Designing an antibody against a DUF190 protein

The target is a DUF190 domain-containing protein from Cyanophyceae, possibly just one domain of it. The site consists mostly of loops that mix acidic residues with histidines and hydrophobic side chains.

Target sequence: MTIWKELTIYVSELDCWEHQPLHQVLLGIARKQGLTGVTVVRAISGYGKHGVFRTLNKLDPSTESSALPLLVTVIDSETAITEFFSLVKDMLKDKFVTCQSIEVLSPLVTL

Starting antibody Fv: VH: QVQLVQSGAEVKKPGASVKVSCKAFGYTFTDSAIHWVRQAPGQGLEWVGWISAFTGNTNYAQKFQGRVTMTRDTSISTAYMELSRLRSDDTAVYYCARQLNYRPGLDIWGQGTMVTVSS VL: DIQMTQSPSSVSASVGDRVTIACRASESIDIYLNWYQQRPGKAPQLLIYAASRLGSGVPSRFSGSGSGTDFTLTINSLQPEDFATYYCQQSWSSTQTFGGGTKLEIK

The site centres on target residues E13 to Q24, with R42, D90 and the loop around T63 nearby. Antibody residues carry a VH or VL prefix, and unprefixed residues belong to the target. Numbering is sequential along each chain. All structures and effects on binding are computed from a model of the interface, not measured.

1. Q: Framework residue VL Y49 rests against L14. What does VL Y49W do? A: Predicted affinity decreases, and the complex cannot be modelled reliably. Tryptophan may be too bulky here.

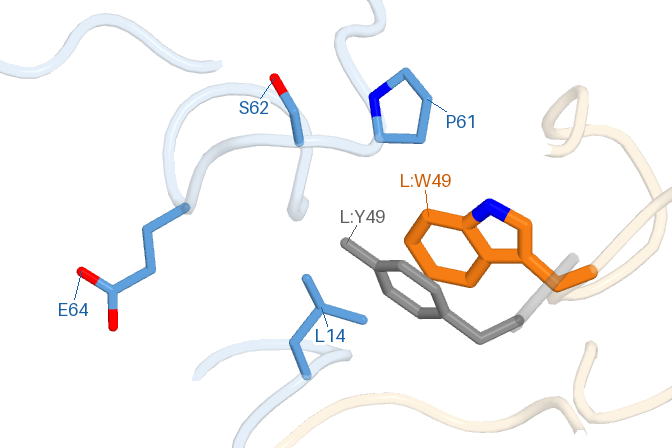
VL Y49W near L14 and E64, with the old side chain gray, the new one orange and target residues blue. Here and below, any dashes link polar atoms that lie close in one sampled model; some don't hold up in repeat predictions, and the text doesn't count them.

2. Q: VH N57 hydrogen-bonds to E18, VH N101 pairs backbones with C16, and VL S93 grazes H19, Q20 and Q24. How do VH N57H, VH N101L and VL S93H fare together? A: They bring a large predicted loss. No dependable structure emerges, and no single substitution can be blamed.

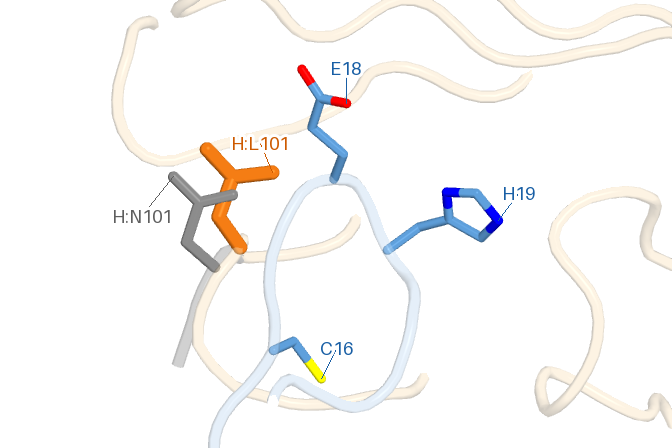
VH N101L, laid onto the earlier design's pose, near C16, E18 and H19.

3. Q: VH Y102 brushes L14, D15 and C16, while VL Y49 lies against L14. What follows from VH Y102R with VL Y49L? A: Predicted affinity is about unchanged, so neither is kept. The arginine forms a salt bridge with D94 but sits near the positive K95, and the leucine scarcely reaches L14. Repulsion and lost hydrogen bonds to the C16 and H19 backbones may offset the bridge.

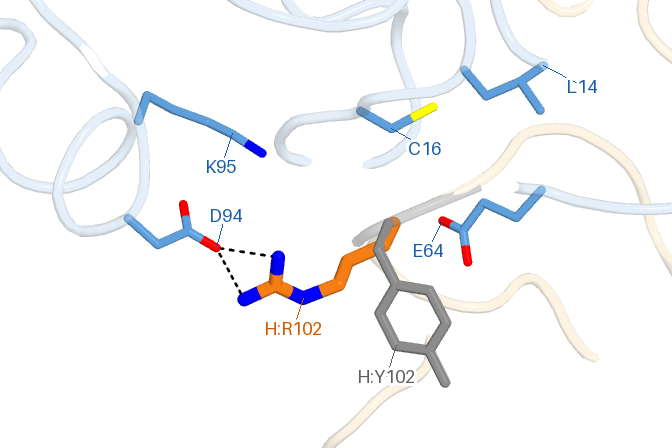
VH Y102R near L14, D94 and K95.

4. Q: VH N101 bonds to the C16 backbone, and VH Y102 makes only glancing contacts. What about VH N101R with VH Y102T? A: The pair outperforms the start in silico and becomes the running best. The arginine keeps the backbone bond and lies against W17, while the threonine grazes L14. Covering an aromatic ring with a long side chain may help, though either substitution could be responsible.

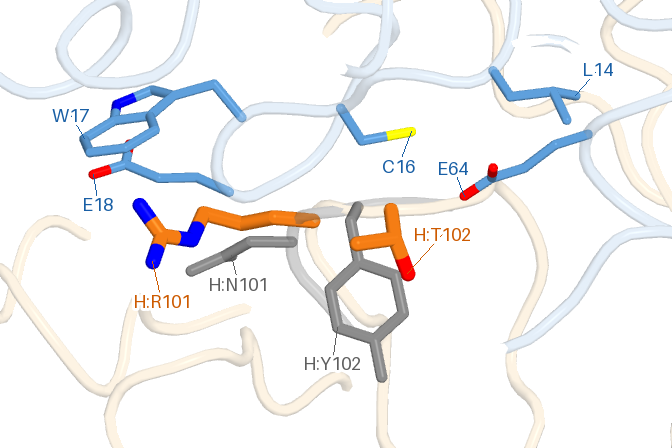
VH N101R and VH Y102T near L14, C16 and W17.

5. Q: VH A33, in CDR-H1, now sits against E18. How does VH A33T fare? A: Predicted affinity increases, and the substitution is carried forward. Threonine retains the contact and hydrogen-bonds to the E18 backbone, so its hydroxyl probably helps secure the target loop.

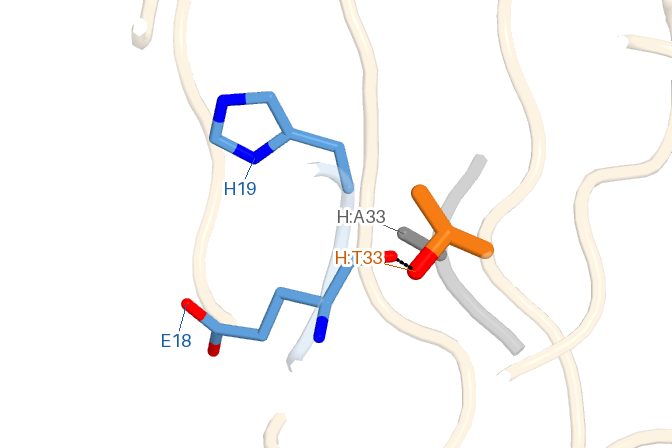
VH A33T beside E18 and H19.

6. Q: VL Y49 still contacts L14. What does VL Y49L do alone? A: It ties in silico and is not kept. Leucine makes little contact with L14, suggesting that this packing matters little, even though the larger tryptophan is poorly tolerated.

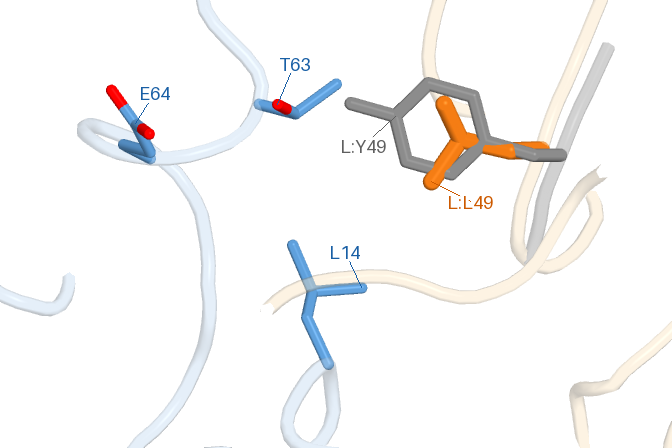
VL Y49L near L14, T63 and E64.

7. Q: VH T102, in CDR-H3, skims L14, D15 and E64. What happens with VH T102S? A: Predicted affinity holds steady, and threonine stays. Serine still skims L14 and D15, so the methyl group appears dispensable.

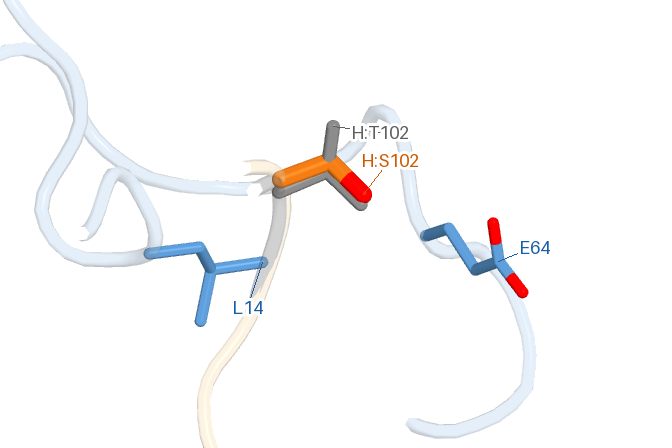
VH T102S near L14 and E64.

8. Q: VH R103 pairs backbones with L14 and forms a salt bridge with E64. VL Y32 lies against E13 and P21 and hydrogen-bonds to H23 and the E13 backbone. What do VH R103W and VL Y32W do? A: Predicted affinity decreases sharply, with no reliable placement of the antibody. Two bulky rings may crowd the site and disrupt polar contacts.

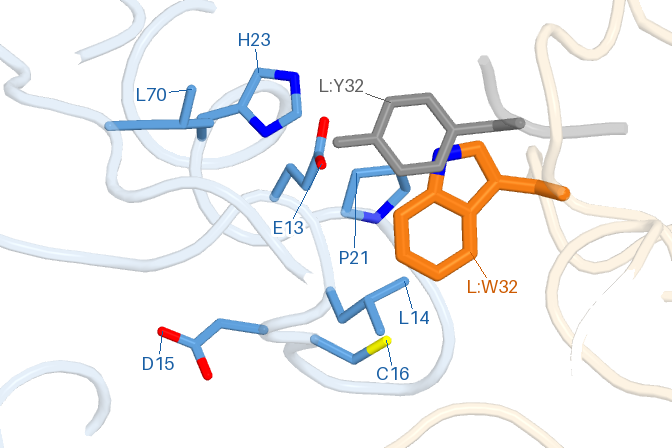
VL Y32W among E13, P21 and H23.

9. Q: VL R53 forms a salt bridge with E13, contacts L14 and A67, and hydrogen-bonds to T63 and S66. The VL S93 backbone bonds to H19. How do VL R53H and VL S93Y fare? A: There is no clear predicted change, and neither is adopted. The histidine keeps only L14, and the tyrosine grazes H19 and Q20. The contacts do not explain why losing so many bonds costs so little.

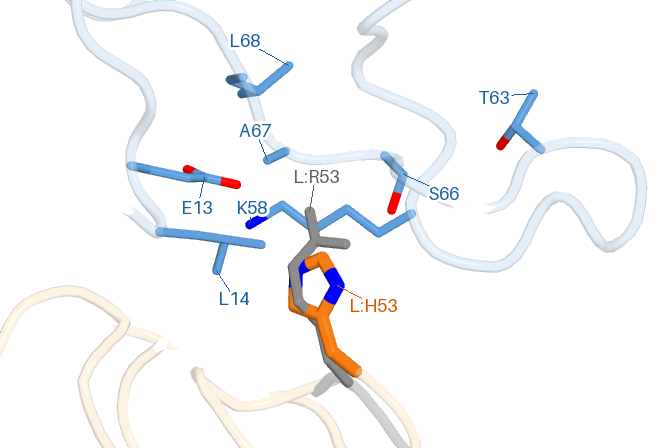
VL R53H near E13, L14, T63 and S66.

10. Q: VH L100 brushes C16, VH R101 holds the C16 backbone and covers W17, and VL Q96 brushes H19. What comes of VH L100P, VH R101N and VL Q96S? A: A large predicted gain makes this the running best. Proline and serine touch the target only lightly, and the restored asparagine keeps the backbone bond but gives up W17. VH H35 gains packing and a hydrogen bond with H19, and VH F54 reaches D90, while VH T33 releases E18 and VH W50 loses its bond to H19. Proline may stiffen CDR-H3 and serine may make room around H19, but neither is tested alone.

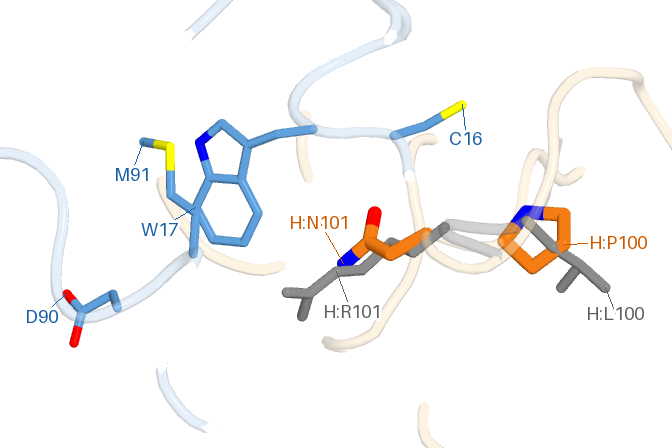
VH R101N and VH L100P near C16, W17 and D90.

11. Q: VH H35 bonds to H19, and VL R53 retains its network around E13 and S66. What about VH H35T with VL R53I? A: The variant matches the running best in silico and is set aside. The threonine hardly reaches H19, and the isoleucine rests on L14 alone. Neither original side chain seems essential.

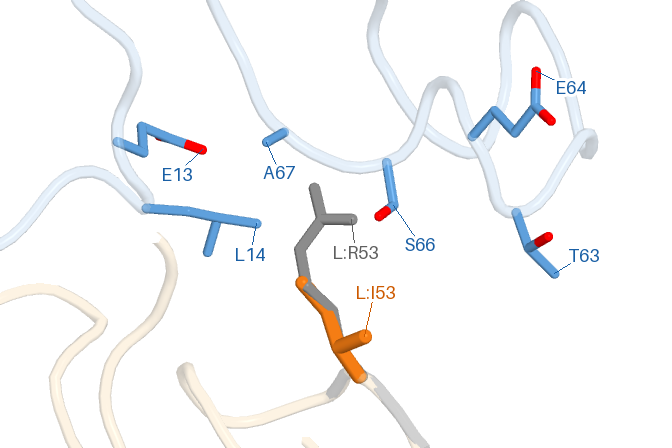
VL R53I near E13, L14 and S66.

12. Q: VH N57 touches and hydrogen-bonds to E18, while VH L106 has no consistent target contact. What do VH N57K and VH L106F bring? A: Predicted affinity stays level, so neither is kept. Lysine forms a salt bridge with E18, phenylalanine gains no steady contact, and VH H35 loses its bond to H19. The cost of stripping water from the charges may cancel their attraction.

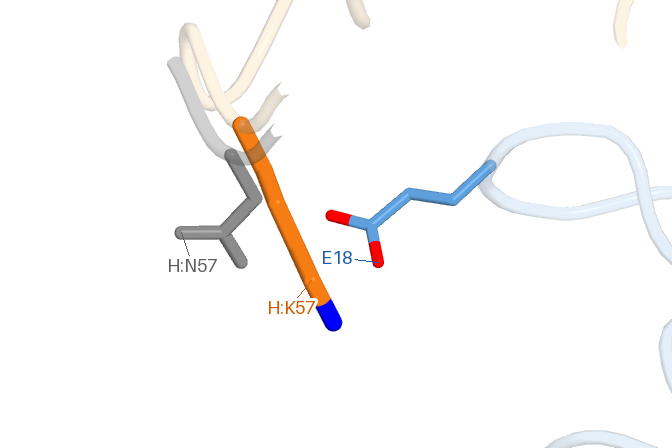
VH N57K beside E18.

13. Q: VH P104, in CDR-H3, nestles against L14 and C16. How does VH P104F fare? A: It underperforms in silico. Phenylalanine additionally reaches D15, Q20 and P21, but bonds to E18 rearrange and VH H35 loses its bond to H19. Proline's compact, rigid ring may matter more than extra contact.

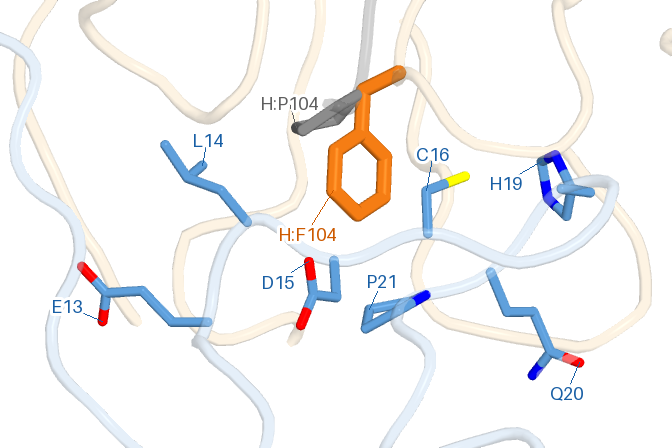
VH P104F among L14, C16, Q20 and P21.

14. Q: VH Q99 hydrogen-bonds to both the side chain and backbone of H19. VL W92 covers H23 and Q24 and bonds through its backbone to Q20. What follows from VH Q99P with VL W92F? A: The predicted loss is large. Proline, which has no hydrogen-bond donor, nearly loses H19, and the smaller phenylalanine keeps Q20 and Q24 but not H23. VH F54 also leaves W17 and D90. Either substitution could drive the loss.

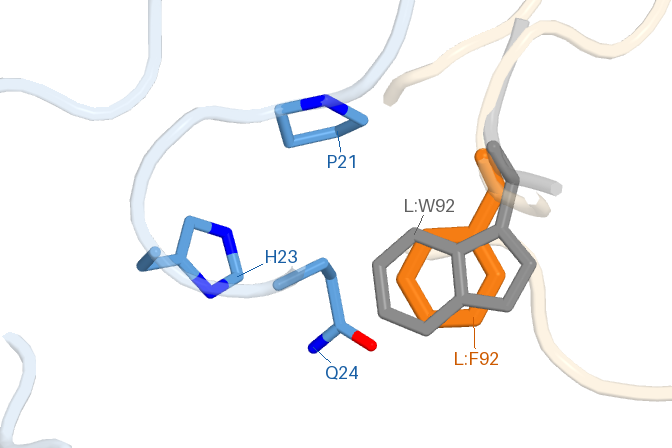
VL W92F near P21, H23 and Q24.

15. Q: VL Y32 spans E13, P21 and H23, and the VL S93 backbone bonds to H19. What do VL Y32L and VL S93Y do? A: Predicted affinity decreases. The new tyrosine keeps the backbone bond, but leucine retains only P21, and VL D30 loses its salt bridge with R42. Since VL S93Y is tolerated in trial 9, the missing ring and hydroxyl of VL Y32 are the likelier cause.

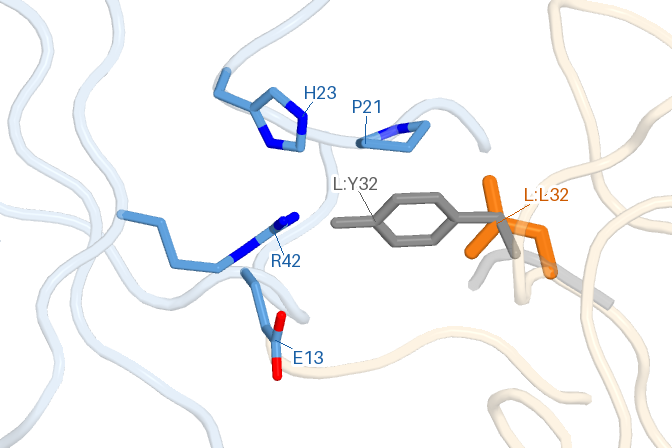
VL Y32L near E13, P21, H23 and R42.

16. Q: In CDR-L3, VL S91 skims H19, Q20 and P21, and VL S96 skims H19. How about VL S91L with VL S96Y? A: The pair underperforms by a wide margin in silico. Leucine adds little contact. Tyrosine presses on H19 and bonds to its backbone, but VH H35, VH Q99 and VL T95 each lose a bond to H19. The added bulk probably disturbs that network.

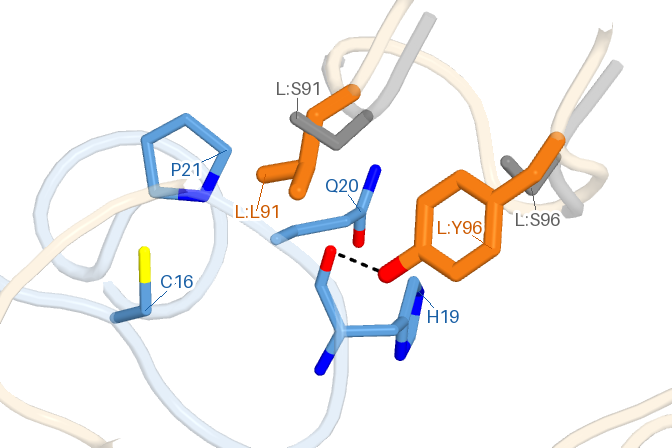
VL S91L and VL S96Y around H19, Q20 and P21.

17. Q: VL S94 lightly touches H19 and Q20. What does VL S94A do? A: It is neutral in silico and is not adopted. Alanine makes the same faint contacts, so the hydroxyl seems unnecessary.

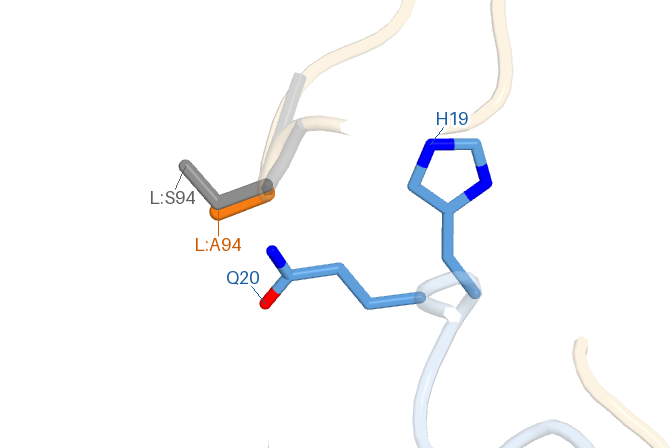
VL S94A beside H19 and Q20.

The overall best design comes from trial 10. It carries VH A33T, VH L100P, VH Y102T and VL Q96S, has a confidently modelled interface, and far outperforms the start in silico.

Final sequence: VH: QVQLVQSGAEVKKPGASVKVSCKAFGYTFTDSTIHWVRQAPGQGLEWVGWISAFTGNTNYAQKFQGRVTMTRDTSISTAYMELSRLRSDDTAVYYCARQPNTRPGLDIWGQGTMVTVSS VL: DIQMTQSPSSVSASVGDRVTIACRASESIDIYLNWYQQRPGKAPQLLIYAASRLGSGVPSRFSGSGSGTDFTLTINSLQPEDFATYYCQQSWSSTSTFGGGTKLEIK

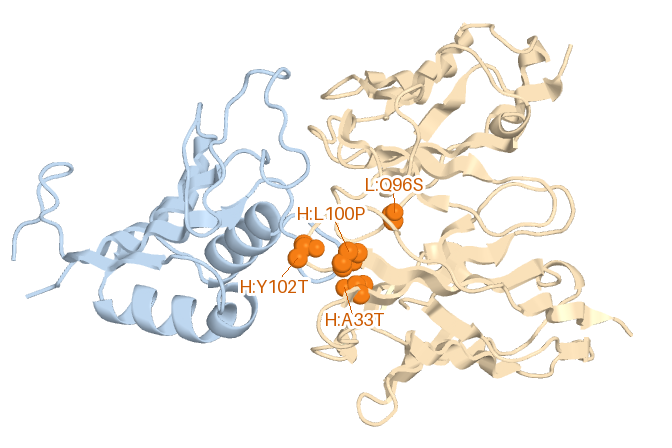
The final complex, with the target pale blue, the antibody pale orange and side chains that differ from the start as orange spheres.

The predictions favor a binder that grips the stretch from E13 to Q24 with hydrogen bonds, flanked by aromatic rings. VH Q99 supplies a polar side chain to H19, VH W50 covers E18 and H19, and VH F54 meets W17. VL Y32 offers a ring and hydroxyl to E13, P21 and H23, while VL W92 covers H23 and Q24. CDR-H3 pairs backbones with L14 and C16, and does best in silico with prolines at VH 100 and VH 104 and a small polar residue at VH 102. Threonine is favored over alanine at VH 33, although its bond to E18 does not persist.

New salt bridges bring no predicted gain in the combinations tried, and the one from VL R53 appears replaceable. The predictions disfavor tryptophan at VL 49, phenylalanine at VH 104, and enlarging VL 91 and VL 96 together beside H19. Variants that replace VL Y32, or VH Q99 along with VL W92, also lose predicted affinity.